A minibinder on a DUF523 domain

The binder covers a largely nonpolar surface of a DUF523 domain-containing protein from Candidatus Cloacimonadota, formed by a strand and neighbouring helices and loops, with charged residues at its margins.

Target sequence: MKEIILVSACLLGLRCCYNECNNTDQLILDLRKKCILIPVCPEQLGGMQTPRPPSFFIKGDGSQTLEGIDNLINDRNENVSSHFRKGSEEALKICRLFNIKTAILKDKSPSCGTHQIYLKEKLTKGMGVTATILKFNGIRVMSENDIRRPDERKN

Starting binder, 63 residues: QSLPEILAELFKMMIKNNNTDYIRRVLAYFLEFFSDGDDDDDDDDDEDDEIAEALERFQRRLN

Structure prediction before any mutation:
Amino acid sequence: MKEIILVSACLLGLRCCYNECNNTDQLILDLRKKCILIPVCPEQLGGMQTPRPPSFFIKGDGSQTLEGIDNLINDRNENVSSHFRKGSEEALKICRLFNIKTAILKDKSPSCGTHQIYLKEKLTKGMGVTATILKFNGIRVMSENDIRRPDERKN
Amino acid sequence: QSLPEILAELFKMMIKNNNTDYIRRVLAYFLEFFSDGDDDDDDDDDEDDEIAEALERFQRRLN
């Protein structure tokens, strides 16, 4: 059976980010030749709608969220941390159900950020909630740029 | 575990979260994937037809 890889849904052309834009990534789509790609939007799995107000961290990153700190708010000053926790737990369930060993996640996302997240308005080194739970449960977490040579990377 | 079983379990989880718009987008993604086999590079894959029918049934339930 082909390897099954979890992928942030927007990288596969699904318009499920907060503003309905997509971040379709043709290099990642081409992996369908060798692998089964399972699209996931942890924010929607956690019960959030599309479109929705954008969310950001007010303290720390996804590791604090998973420890029970309610550190995620949206543009309407509503605390959305529980939605991010639930979505991360659902993503982990998917990985366990299908024996997924690798996830390719959209960087800079409060759920999927692999190397960077927004702390308030500042792009900061850190991990999203889903990226964190998957990594600490033994899943290889990569960003869209980690699959690229340095000269092909997107900003 | 087979691909149809994997997809069925995935959609059950997504229906539980009651996000119909997200479910429709994921359905369209997989339907496109299994329908693209009609460009004559993969003849008569009965499993793909079975999956497409199951996905179409789920799509009708959402409407």
């Amino acid at each position: 059976m082909k390897e099954i890889i979890l992928v942030s849904a927007c990288l596969l052309g699904l318009r499920c980010c907060y503003n309905e834009c997509n971040n379709t990534d043709q290099l990642i789509l081409d992996l369908r030749k060798k692998c089964i790609l399972i699209p996931v939007c942890p924010e929607q799995l956690g019960g959030m709608q599309t479109p929705r107000p954008p969310s950001f961290f007010i303290k720390g990153d996804g590791s604090q969220t998973l420890e029970g700190i309610d550190n995620l708010i949206n543009d309407r000053n509503e605390n959305v941390s529980s939605h991010f926790r639930k979505g991360s737990e659902e993503a982990l369930k998917i990985c366990r159900l299908f024996n997924i060993k690798t996830a390719i996640l959209k960087d800079k996302s409060p759920s999927c950020g692999t190397h960077q997240i927004y702390l308030k308005e500042k792009l900061t080194k850190g991990m999203g909630v889903t990226a964190t739970i998957l990594k600490f449960n033994g899943i290889r977490v990569m960003s869209e740029n980690d699959i690229r040579r340095p000269d092909e990377r997107k900003n | 575990q087979s691909l149809p079983e994997i997809l069925a379990e995935l959609f059950k989880m997504m229906i539980k979260n009651n996000n119909t718009d997200y479910i429709r987008r994921v359905l369209a993604y997989f339907l496109e994937f299994f329908s693209d086999g009609d460009d004559d590079d993969d003849d008569d894959d009965d499993e793909d037809d079975e999956i497409a029918e199951a996905l179409e049934r789920f799509q009708r339930r959402l409407n």

All structures and binding outcomes here are computed predictions, not measurements.

1. The first design makes the changes R25E and V26E in the binder's second helix. Both original residues touch target Leu14, and Arg25 also bonds to the target's Arg15 backbone and pairs with its Glu20. Introducing these changes lowers predicted affinity, so the starting sequence remains the working design. The variant cannot be placed reliably; carboxylates may suit neither the leucine nor the nearby acid.

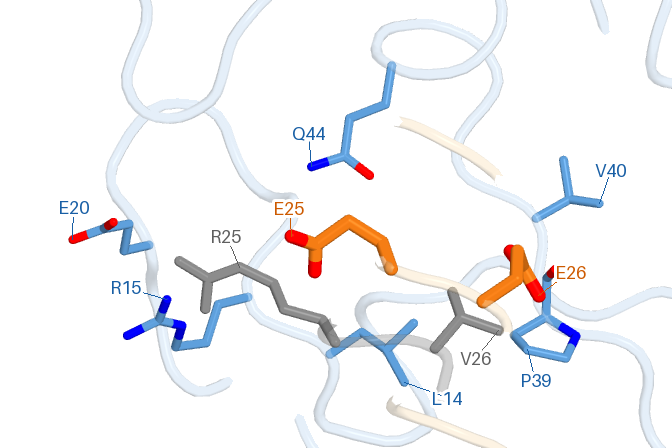
R25E and V26E, with old side chains in gray, new ones in orange, and target residues including Leu14, Arg15 and Glu20 in blue. In every panel, a dashed line is a polar contact in that particular model; a bond that most other predictions lack is treated as absent in the text.

2. K16E and D21G replace binder residues near like charges: Lys16 by target Lys93, and Asp21 by target Glu20. If these changes go ahead, the working design is expected to be matched, so it stays. Neither new residue makes steady contact, suggesting that the original repulsions cost little.

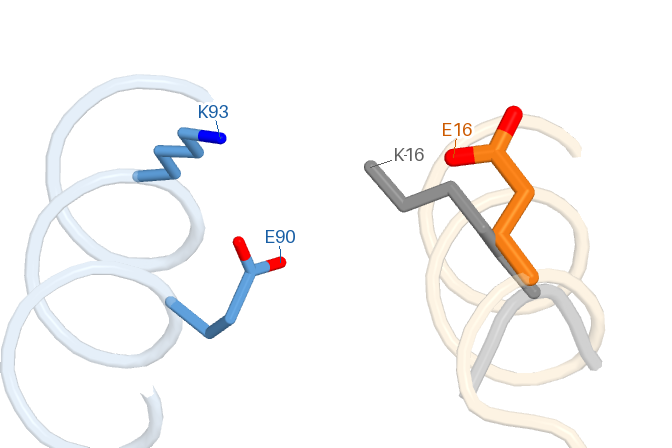
K16E beside target Glu90 and Lys93.

3. L10Y replaces a first-helix leucine resting against target Ile38, Ile94 and Phe98. In this model, the change appears to improve binding, and it is kept. Tyr10 retains those contacts and hydrogen-bonds to the backbone of target Pro39. Adding a polar anchor while preserving the local packing probably outweighs some lost contact with target Leu14.

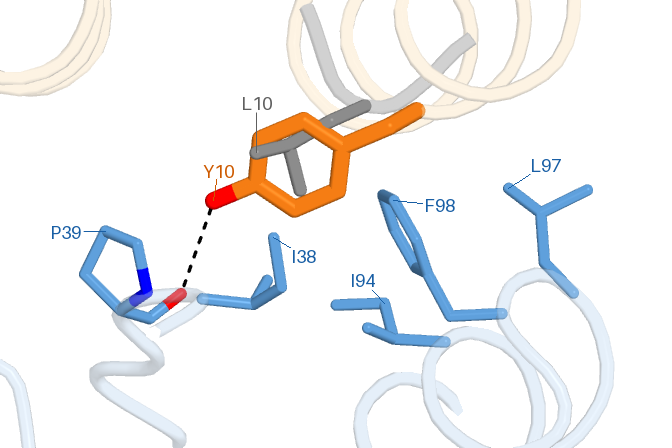
L10Y among target Ile38, Pro39, Ile94 and Phe98.

4. I6V, V26I, F30R and D40N come together. Binder Ile6 meets target Leu97 and Phe98, Val26 grazes target Leu14 and Pro39, Phe30 covers target Ile38 and Pro39, and Asp40 has no steady partner. It seems from the prediction that this variant binds far less strongly than the working design. No dependable binding arrangement emerges. Arginine on a nonpolar patch is a plausible cause, though it is not tested alone.

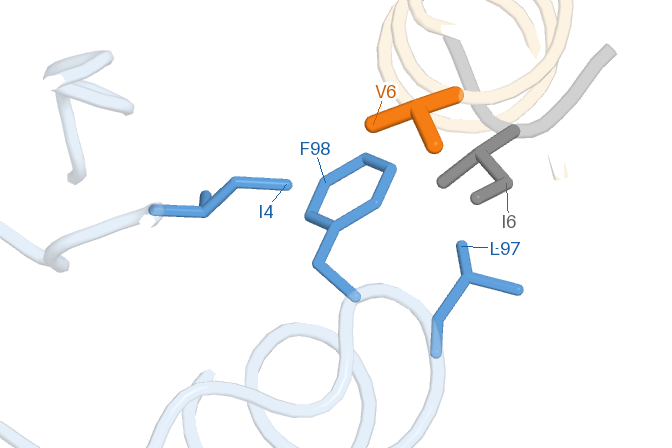
I6V with target Ile4, Leu97 and Phe98.

5. N17Y and Y29S alter the first and second helices. Binder Asn17 hydrogen-bonds to target Glu90, while Tyr29 lies against target Leu12, Arg32 and Pro39 and bonds to the target's Leu37 backbone. Within the binder, these changes decrease modelled affinity. Tyr17 reaches target Leu45, Lys86 and Glu90, but Ser29 only brushes target Arg32. The lost ring probably matters more than the added one.

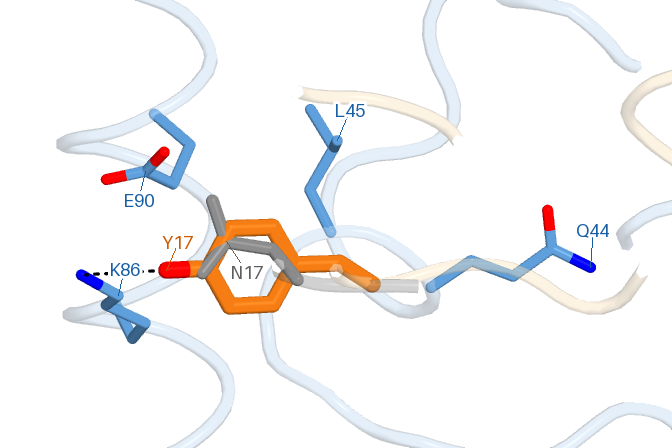
N17Y near target Leu45, Lys86 and Glu90.

6. N18Y replaces a loop asparagine bonded to the backbone of target Leu45, and Y29R replaces the ring on target Leu12, Arg32 and Pro39. Set against the working design, the pair is predicted to underperform badly. Its placement is uncertain, but an arginine could repel target Arg32 and cover the nonpolar surface poorly.

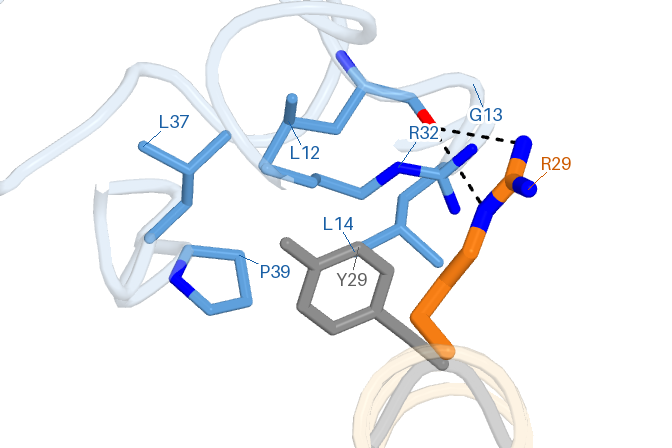
Y29R with target Leu12, Arg32, Leu37 and Pro39.

7. I6K changes the isoleucine on target Leu97 and Phe98, and D39A changes a loop aspartate without steady target contact. Introducing both raises predicted affinity, and they join the working design. Lys6 keeps the same partners, presumably through its hydrocarbon stem, and Ala39 finds none. The contacts do not explain the gain.

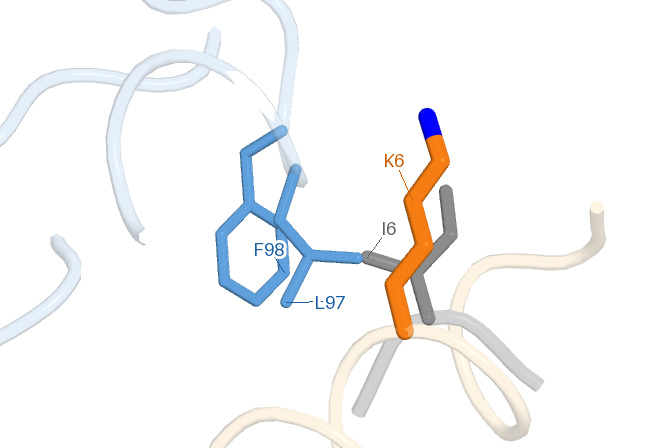
I6K beside target Leu97 and Phe98.

8. D45A replaces a third-helix aspartate that lies clear of the target. With this change, the binder is expected to equal the working design, which is retained. Ala45 also makes no lasting contact, consistent with a position outside the interface.

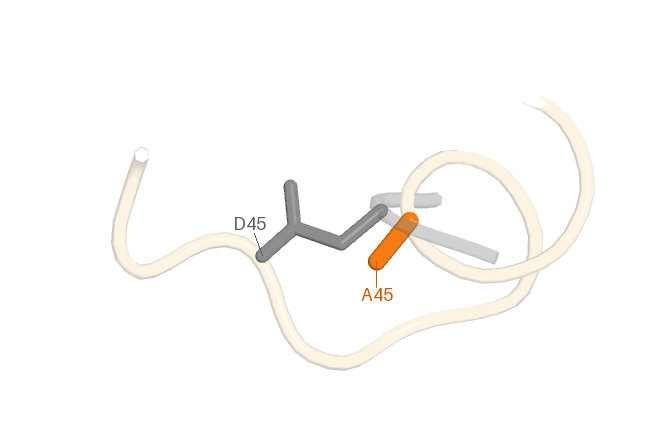
D45A, with no target residue near enough to draw.

9. D43Q changes a binder loop aspartate that likewise has no steady target partner. In this model, binding appears no better or worse, and the change is not adopted. Gln43 remains away from the target, where its loss of charge probably matters little.

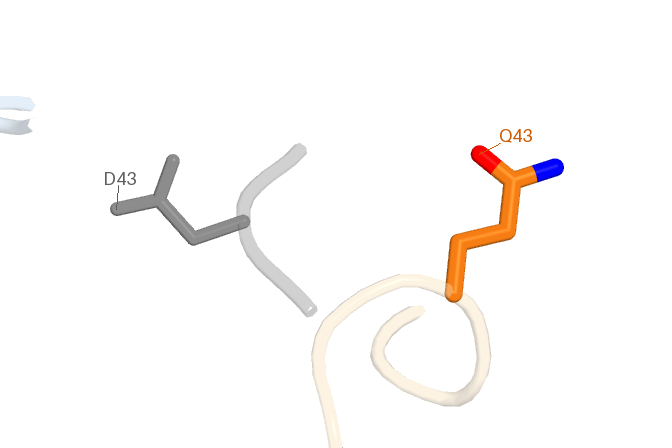
D43Q, with the old binder laid onto the new pose and no target residue in range.

10. E9H and R25F are paired. Binder Glu9 touches target Leu97; Arg25 touches target Leu14 and forms a salt bridge with target Glu20. The variant seems, by computation, to bind less strongly than the working design. Both new residues keep their leucine contacts, but the salt bridge disappears, as does binder Asn17's bond to the target Leu45 backbone. These polar losses may outweigh packing gained elsewhere.

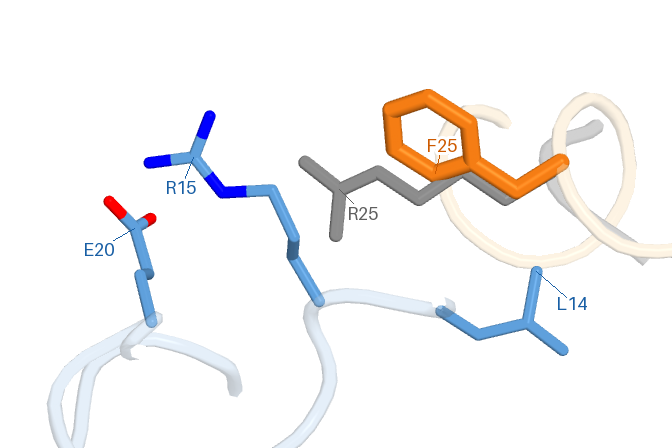
R25F near target Leu14, Arg15 and Glu20.

11. K6W enlarges the residue on target Leu97 and Phe98, while F30V shrinks the one on target Ile38 and Pro39. Together, the changes sharply decrease the binder's predicted affinity. No trustworthy complex results. Tryptophan may crowd its site, or the short, branched valine may fill its own poorly and weaken the helix.

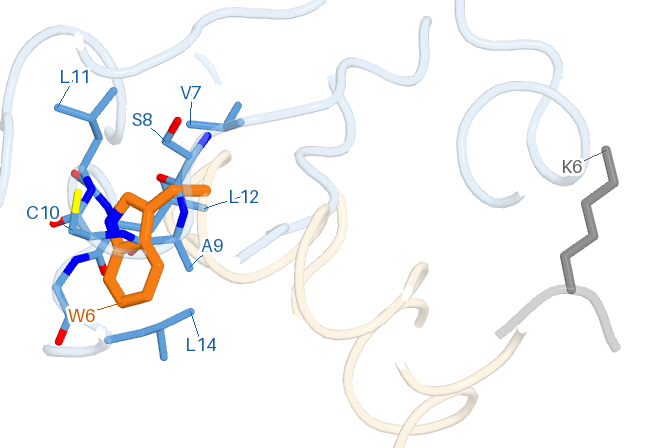
K6W, with the variant laid onto the earlier design's pose and target residues Val7 through Leu14 drawn.

12. This design combines L7A, M14E, Y22R and F33M. Binder Leu7 meets target Phe98, Met14 grazes target Leu45, Tyr22 nestles among target Ala9, Cys16, Cys41 and Gln44, and Phe33 rests on target Arg32. Its computed standing is far below the working design's. The binding geometry is unresolved; losing the well-surrounded tyrosine is one possible cause among several.

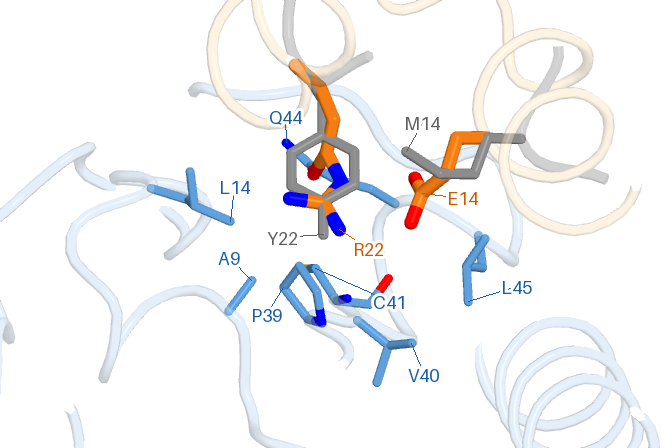
Y22R and M14E with target Ala9, Cys41, Gln44 and Leu45.

13. N19S shortens a loop residue skimming target Gln44, Met48 and Gln49, and Y29F removes the hydroxyl from the tyrosine bonded to the target Leu37 backbone. Introducing them leaves predicted affinity about level, and the working design stands. Ser19 has no steady contact, while Phe29 loses the bond but still covers target Leu12, Arg32 and Pro39. The ring apparently matters more than its hydroxyl.

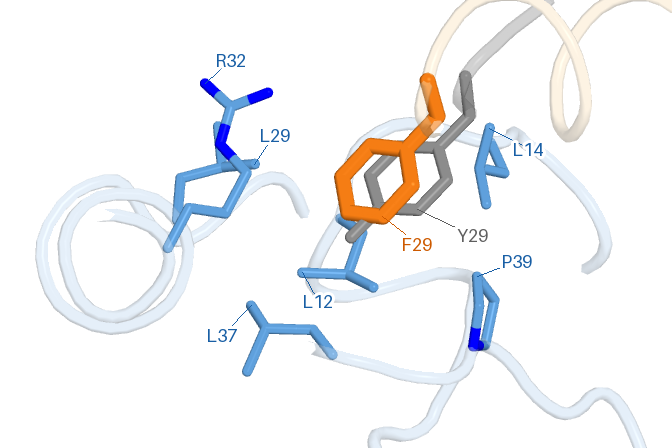
Y29F among target Leu12, Arg32, Leu37 and Pro39.

14. Y29E, alone, replaces the same tyrosine, which lies on target Leu12, Arg32 and Pro39. If it goes ahead, the working design is expected to remain the better binder. Glu29 scarcely reaches target Arg32 and loses the other contacts. A potentially complementary charge seems a poor substitute for aromatic packing here.

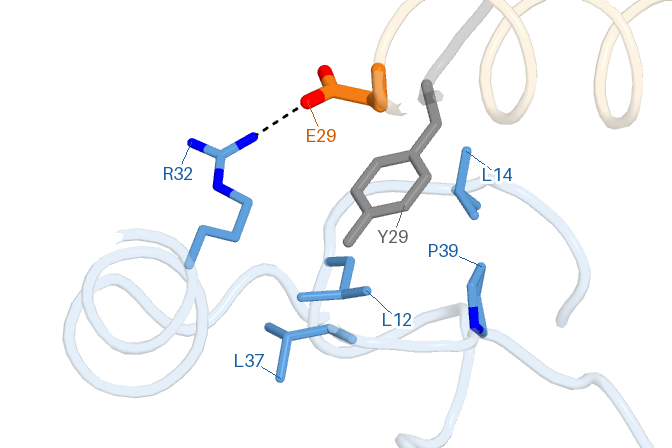
Y29E with target Leu12, Arg32 and Pro39.

15. M13N, R25Q, F30L and F33E are made together. Binder Met13 touches target Glu90, Lys93 and Ile94; Arg25 meets target Leu14 and Glu20; Phe30 covers target Ile38 and Pro39; and Phe33 leans on target Arg32. In this model, the set appears to improve binding, and all four carry forward. Asn13 disengages, while Leu30 keeps target Pro39. Gln25 retains target Leu14 and bonds to the target Arg15 backbone. Glu33 lies along target Arg32, Ile36 and Leu37, bonding to that leucine's backbone. These backbone bonds may repay the lost contacts, though no single change can be credited.

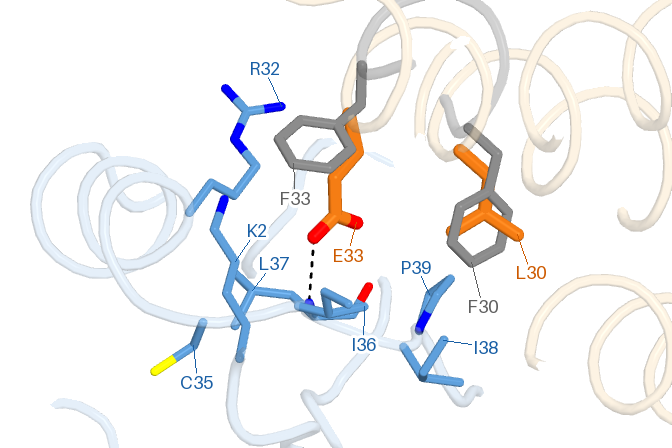
F33E and F30L along target Arg32, Ile36, Leu37, Ile38 and Pro39.

16. Y29F returns, accompanied by A54L. Binder Tyr29 now touches target Leu12, Leu14 and Pro39 without its earlier hydrogen bond, and third-helix Ala54 has no steady target contact. It seems that this variant binds more strongly in the model, and it becomes the working design. Phe29 adds target Leu29, Arg32 and Leu37 to those partners, although binder Tyr10 and Asn18 lose their bonds to the target backbone. Shedding an unused hydroxyl may let the ring settle better. Leu54 stays off the target, but an indirect contribution remains possible.

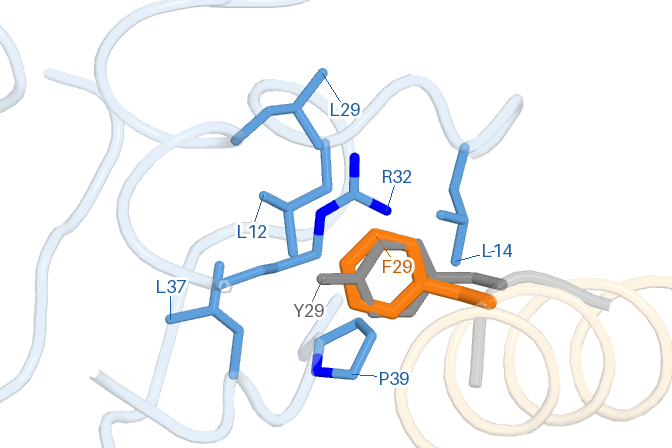
Y29F among target Leu12, Leu14, Leu29, Arg32, Leu37 and Pro39.

17. L30Y replaces the binder leucine resting on target Pro39. This change greatly decreases predicted affinity and is discarded. Tyr30 touches target Ile38 and Pro39 and bonds to the target Leu37 backbone, and binder Tyr10 regains its bond. However, binder Phe29 loses target Leu29 and Leu37, and binder Glu33 loses target Ile36. The larger, more polar side chain may displace its neighbours, though the contacts hardly explain so large a fall.

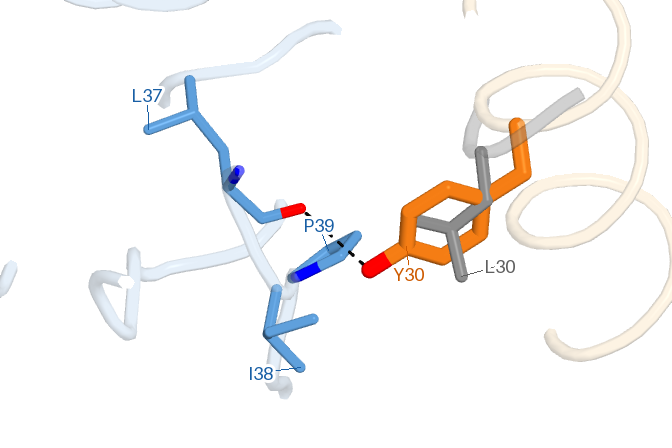
L30Y beside target Leu37, Ile38 and Pro39.

The best overall is design 16, predicted to bind far better than the start, with a confidently modelled interface. It carries I6K, L10Y, M13N, R25Q, Y29F, F30L, F33E, D39A and A54L.

Final sequence: QSLPEKLAEYFKNMIKNNNTDYIRQVLAFLLEEFSDGDADDDDDDDEDDEIAELLERFQRRLN

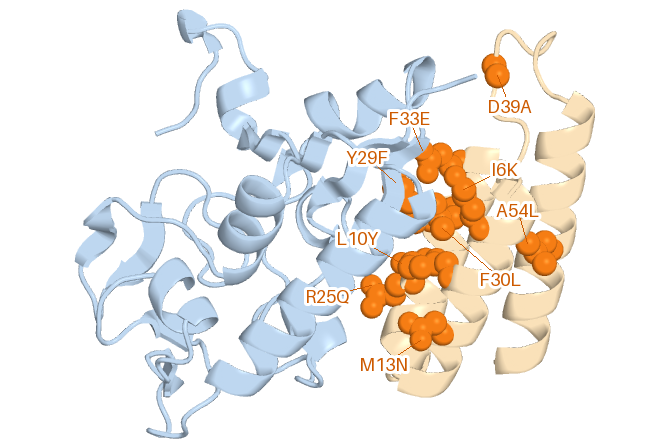
The final complex, with the target pale blue, the binder pale orange, and side chains that differ from the start as orange spheres.

The predictions favor two helices that cover the target's nonpolar surface and bond to its exposed backbone. On the binder's first helix, Leu3, Lys6, Leu7 and Tyr10 gather around target Phe98, with tyrosine preferred to leucine at position 10. On the second, Tyr22 and Gln25 bond to the backbones of target Cys41 and Arg15. Binder position 29 favors an aromatic ring among the target's leucines, position 30 a nonpolar residue such as leucine over target Pro39, and position 33 accommodates a glutamate that reaches the strand backbone.

The predictions discourage glutamate at binder position 29 and tyrosine at 30. Less certainly, because the changes come in groups, they also discourage serine or arginine at 29, arginine or valine at 30, acids at 25 and 26, and arginine at 22. Removing the remote charge at binder position 43 or 45 offers no evident benefit, and an added hydrogen bond is best judged together with the packing it may disturb.